# Design review: a minibinder for a RelE/ParE family toxin

The starting design was an 84-residue minibinder that laid its first and fourth helices against a mostly helical face of a type II toxin-antitoxin RelE/ParE family toxin from Rhodobacterales.

Target sequence: MQVLAHPLLRRDIEGLAEHVHAVSGSADAARRRLREVHDLIEQVIENPSLGTSVGEALPGWRVRHGGRGRRITLVFRHDAEADEIHLALVSFGGEDWANRSPGRTTHFPDR

Starting design: SKLEKARESFKDFKKHYKYFEKNSKHLEILEEIVERSKSPEELKEKLEEFGEALYEEKKRRGASDESLELALFFIKFLLLILKE

The predicted pose of the binder on its target:
Amino acid sequence: MQVLAHPLLRRDIEGLAEHVHAVSGSADAARRRLREVHDLIEQVIENPSLGTSVGEALPGWRVRHGGRGRRITLVFRHDAEADEIHLALVSFGGEDWANRSPGRTTHFPDR
Amino acid sequence: SKLEKARESFKDFKKHYKYFEKNSKHLEILEEIVERSKSPEELKEKLEEFGEALYEEKKRRGASDESLELALFFIKFLLLILKE
């Protein structure tokens, strides 16, 4: 299966780490959250049926929460025919991932 | 030790770049720095030097790419680990 990251996904993950460091004062806390982001992505790659539908406006797109307190959110889509998984965004805490999702469904790299 | 913590942190970070960039010379150089530095002080110095070189590369090119930005982020974060 191919994993395709949205061009802005790196910035989401970096922003998550920077935020956790800023509020906690701990690079170790941020590192642990980054590990949780990785684990959530791997869970979804291994089982793309996890999570729930984002909504009818975005057919095929799913959302899965993870990490301690389920504070990490991953929005993704599995294209079973192409054998691809598209990783659209990562959010943390109370971020409005639902409002961010429509802007992340396009501009994935060519397969 | 701080050196061991930095090395473990870099290994954790490597897991992320497989989603973004499979063959990155910036990350290969960074890995060499992390694995071959013999003290936290040497590692800090080399990370700062490489970070400056990457920033100058970004300026010279007038552009950036995923590999360069990821390496800069890892350098920043490793320096935080060494400081704390």

Helix 1 ran along target residues D28 to I45 and reached across to A5 through I13. Helix 4 followed the target from R10 to H21, and the binder's tail met target S26 and A27. None of these binders was made or assayed, so every structure and binding effect is a prediction.

## 1. L80T

Binder L80, on helix 4, rested against target H21. Threonine there was predicted to be harmful. It still touched H21, but binder I81 lost target A27, and a shorter, more polar side chain probably covered the histidine less well.

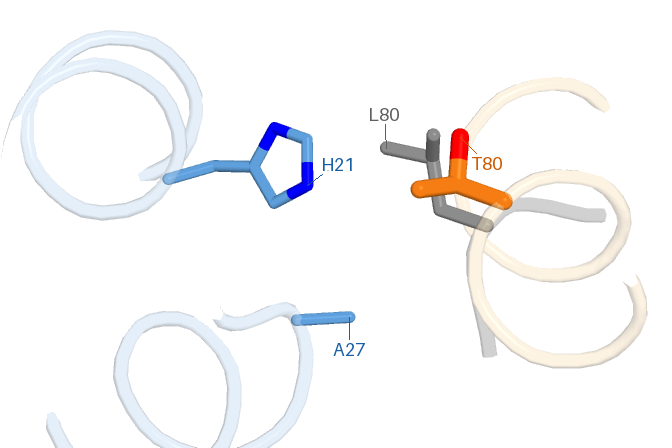
L80T near target H21 and A27, with the old side chain gray, the new one orange and target residues blue. Here and below, any dashes link polar atoms that lie close in one sampled model; a bond that most other predictions lack is treated as absent in the text.

## 2. E84F

The binder's terminal E84 hydrogen-bonded to target H21 and the A27 backbone while lying against S26 and A27. Phenylalanine was strongly disfavored by the calculation. No reliable binding position emerged, possibly because the ring cannot replace glutamate's hydrogen bonding.

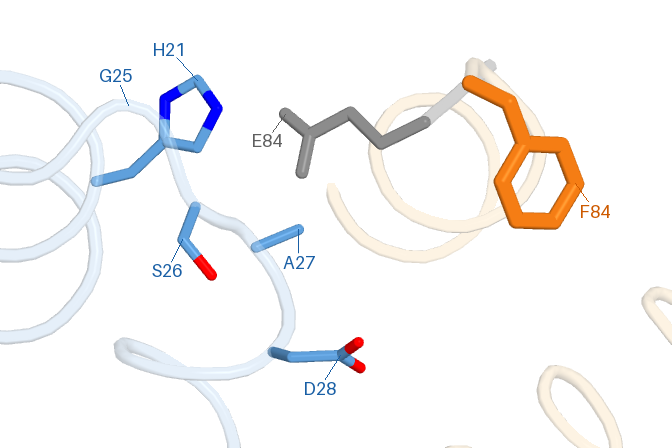
E84F, laid onto the earlier pose, near target H21, S26 and A27.

## 3. K5R and D12F

On helix 1, K5 formed a salt bridge with target D28, and D12 paired with target R31 and R35. The mutant came out far behind in the prediction. R5 kept its bridge, whereas F12 traded charge pairing for contact with target L34 and R35. That trade was the likelier cause, though neither change was tried alone.

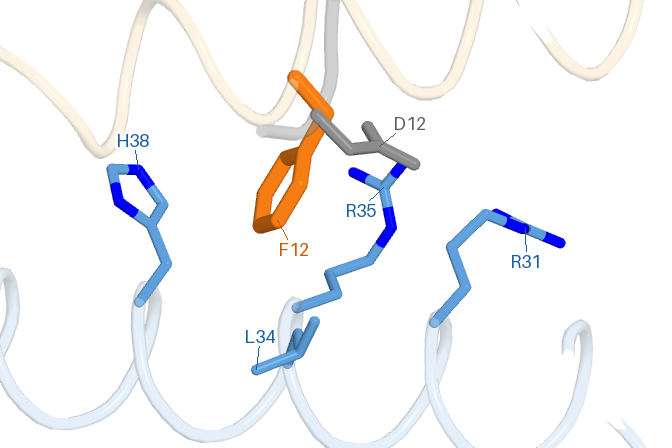
D12F near target R31, L34 and R35.

## 4. L70A

Binder L70 leaned on target R10 from helix 4. With alanine, predicted affinity increased, and this mutant became the working design. A70 only grazed target R10 and E14, while binder K22 picked up target R111. Leucine may have suited this charged patch poorly, but the contacts offered no clear explanation.

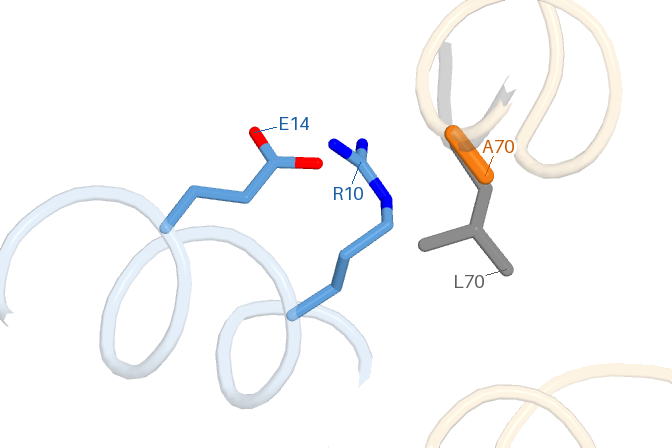
L70A near target R10 and E14.

## 5. I81V and E84D

Binder I81 touched target A27, and E84 hydrogen-bonded to H21 and the A27 backbone. Shortening both weakened the modelled interaction. The contacts with A27 survived, but the bond to H21 disappeared, as did binder S9's hold on target R31. Aspartate may have been too short, although the valine could have contributed.

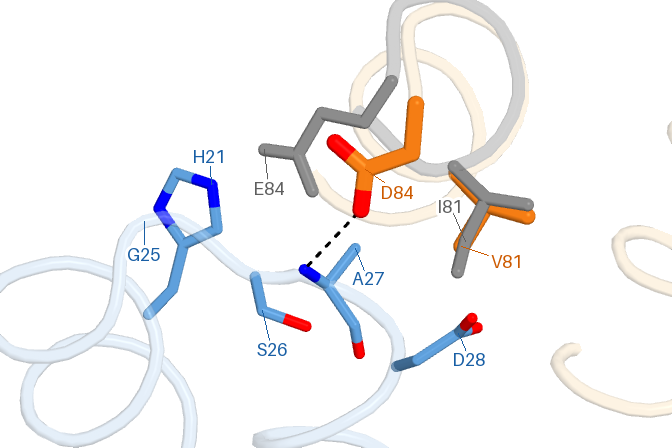
I81V and E84D near target H21, S26 and A27.

## 6. L80F

Binder L80 still lay against target H21 in the working design. Phenylalanine came out behind in the prediction. It touched the same histidine and found no new partner, so the contacts did not account for the loss.

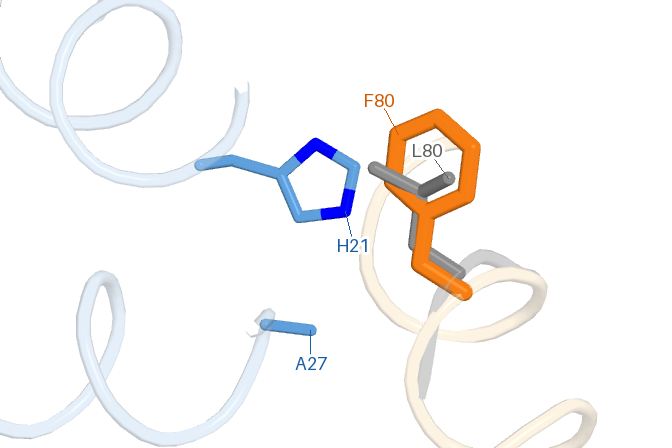
L80F near target H21 and A27.

## 7. L80W

This mutant replaced the same leucine, beside target H21, with tryptophan. The modelled interaction got stronger, and W80 joined A70 in the working design. The new side chain lay across both E18 and H21 of the target. Threonine and phenylalanine had touched only H21, which suggested that reach mattered more than aromatic character alone.

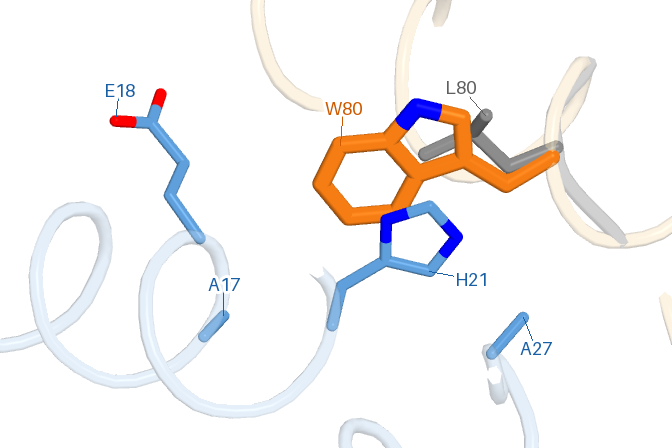
L80W near target E18 and H21.

## 8. F77L and I81L

Binder F77 sat among target A27, A30, R31 and L34, while I81 just brushed A27. Predicted affinity decreased with leucine at both positions. L81 made firmer contact with A27, but L77 only skimmed target A17 and L34. The smaller side chain probably underfilled the ring's site, though the changes were not separated.

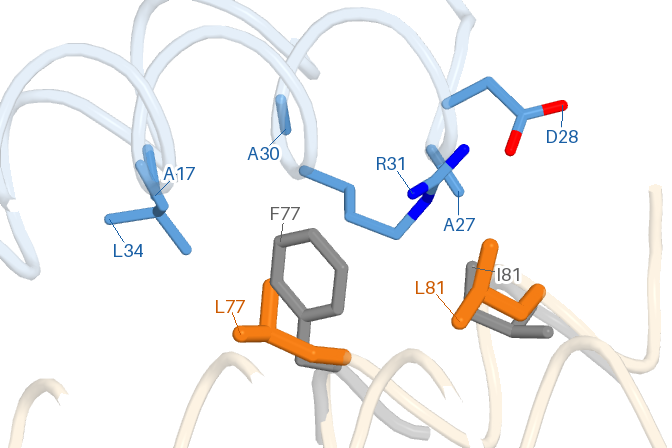
F77L and I81L near target A17, A27, A30, R31 and L34.

## 9. E21Q

E21, in a binder loop, made only glancing contact with target R111. Glutamine was predicted to be harmless but brought no gain, so it was not kept. The contact remained marginal, suggesting that the charge had contributed little.

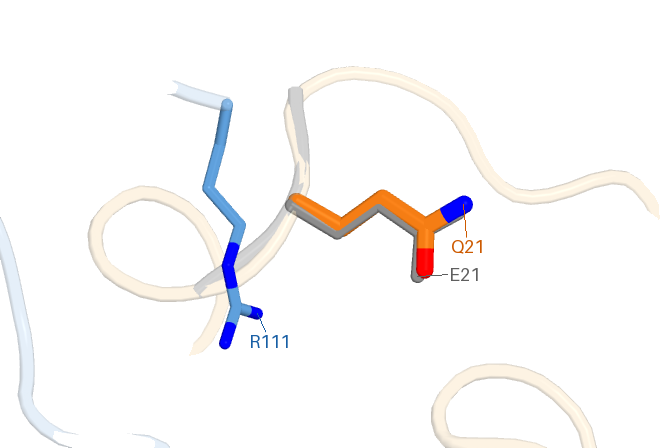
E21Q near target R111.

## 10. K22R and A70R

Binder K22 rested on target R111, and A70 grazed R10 and E14. The double arginine mutant came out about level in the prediction, leaving the working design unchanged. R22 had no lasting partner, R70 stayed peripheral, and binder Y17 gained target R10 and E14. Gains and losses may have cancelled. Arginine's tolerance at position 70 also argued against simple crowding as leucine's drawback.

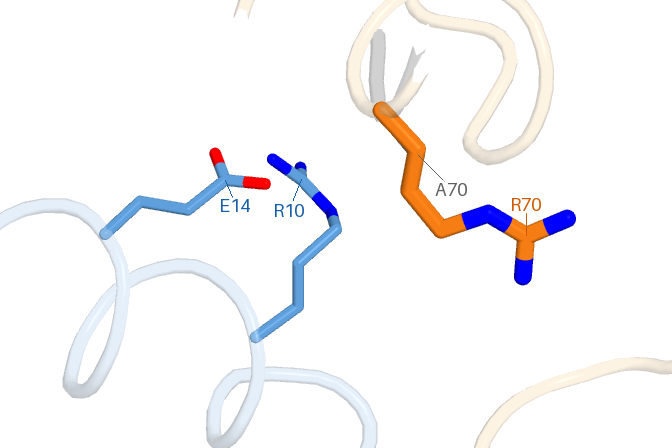
A70R near target R10 and E14.

## 11. F77E

The ring of binder F77 occupied the patch formed by target A27, A30, R31 and L34. Glutamate was predicted to be very harmful. E77 held no consistent contact, even with R31 nearby, presumably because a carboxylate suited this largely nonpolar surface poorly.

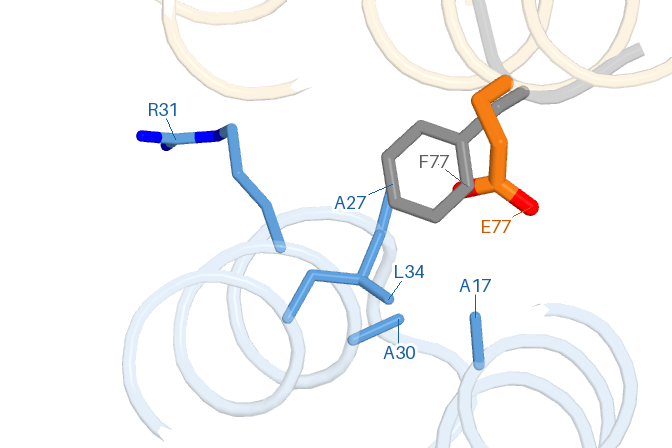
F77E near target A27, A30, R31 and L34.

## 12. F73R and K76R

Binder F73 covered target E14, A17 and E18, and K76 formed a salt bridge with E18. Predicted affinity decreased sharply, and the mutant could not be placed on the target with confidence. Losing the ring was a plausible cause, since K76R preserved the charge, but the pair could not be disentangled.

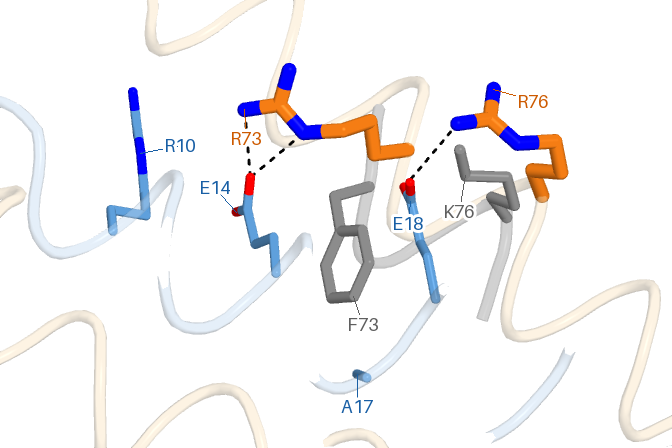
F73R and K76R near target E14, A17 and E18.

## 13. D12E and H16L

Binder D12 now paired with target R35 alone. Binder H16 touched target L34, V37 and H38 and hydrogen-bonded to the L34 backbone. The mutant was favored by the calculation, and both changes entered the working design.

E12 bridged target R31 and R35, and L16 settled against I13 and H38. Binder Y17 also engaged target R10 and E14, although binder K18 lost its bridge to target E42. A longer acid and a better nonpolar fit may both have helped, but neither was tested alone.

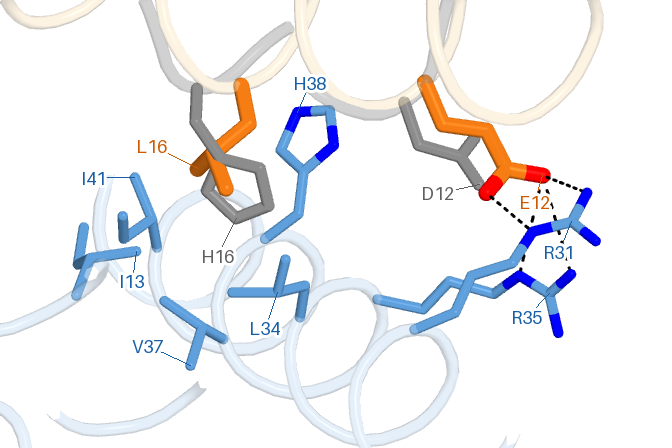
D12E and H16L near target I13, R31, R35 and H38.

## 14. L16F and Y19E

Binder L16 touched target I13 and H38, while Y19 lay on V3, I41 and I45 and hydrogen-bonded to E42. The modelled interaction got weaker. F16 added target V37, but E19 gave up the tyrosine's contacts and put a negative charge beside E42. That repulsion and lost packing probably dominated, leaving the effect of F16 uncertain.

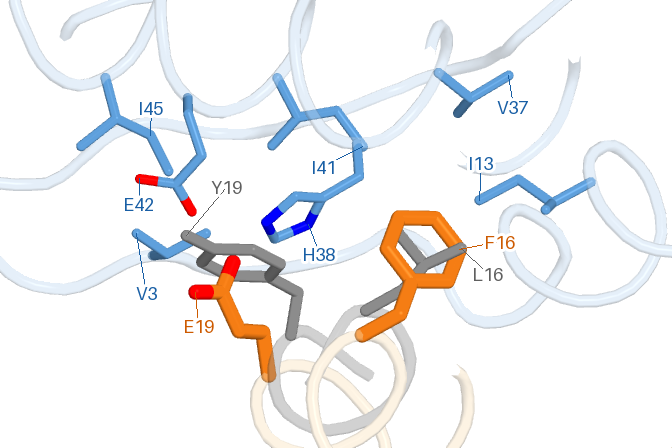
L16F and Y19E near target I13, V37, I41, E42 and I45.

## 15. F73V

Binder F73 lay over target E14 and A17. Valine was disfavored by the calculation. It retained E14 but missed A17, and binder F77 lost target A27. Despite some new contacts along helix 1, valine seemed too small to replace the ring.

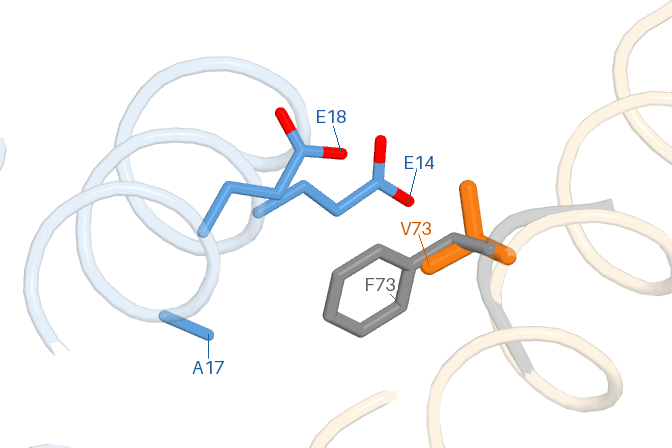
F73V near target E14 and A17.

## 16. E66P

Binder E66 formed salt bridges with target R10 and R11. Proline left predicted affinity roughly unchanged and was not adopted. P66 only brushed target R10 and R111, so the bridges, perhaps exposed to water, appeared to be worth little.

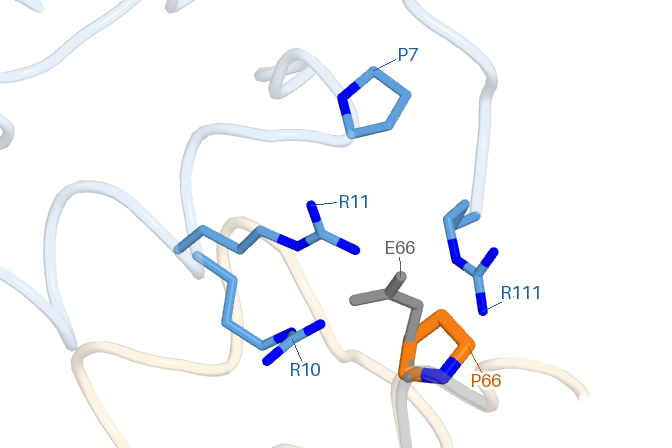
E66P near target R10, R11 and R111.

## 17. S9A

Binder S9 lay against target R31 and hydrogen-bonded to it. Alanine was neutral in the prediction, and the working design kept serine. A9 still touched R31, while the hydrogen bond and binder E8's bridge to R31 were lost. Neither appeared essential.

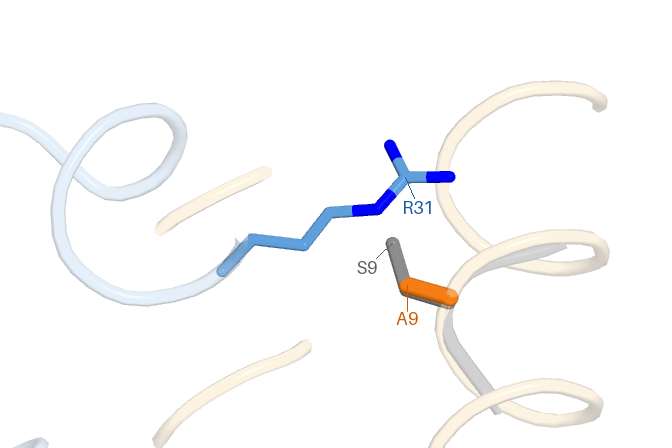
S9A near target R31.

## The final design

The best design was mutant 13, which carried D12E, H16L, L70A and W80 in place of L80. It came out far ahead of the start in the prediction, with a confidently modelled interface.

Final design: SKLEKARESFKEFKKLYKYFEKNSKHLEILEEIVERSKSPEELKEKLEEFGEALYEEKKRRGASDESLEAALFFIKFLLWILKE

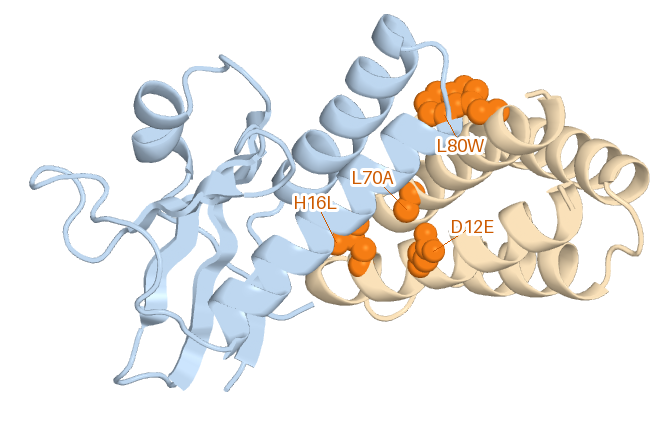
The final complex, with the target pale blue, the binder pale orange and side chains that differ from the start as orange spheres.

## What this target wants

On helix 4, the predictions favored large rings: F73 over target E14 and A17, F77 in the A27, A30, R31 and L34 patch, and W80 across E18 and H21. Alanine was preferred to leucine at binder position 70, and glutamate in the tail at 84 kept the hydrogen bond to target H21.

On helix 1, they favored E12, facing target R31 and R35, together with a nonpolar L16 against I13 and H38. Y19 appeared suited to the target's V3, I41, E42 and I45 surface, though that evidence came from a double change. Binder positions 9, 21 and 66 tolerated the substitutions tried.

The calculations argued against smaller or charged side chains at binder positions 73 and 77, threonine or phenylalanine at 80, and phenylalanine at 84. With less certainty, they also disfavored aspartate at 84, a ring at 12 and an acid next to target E42.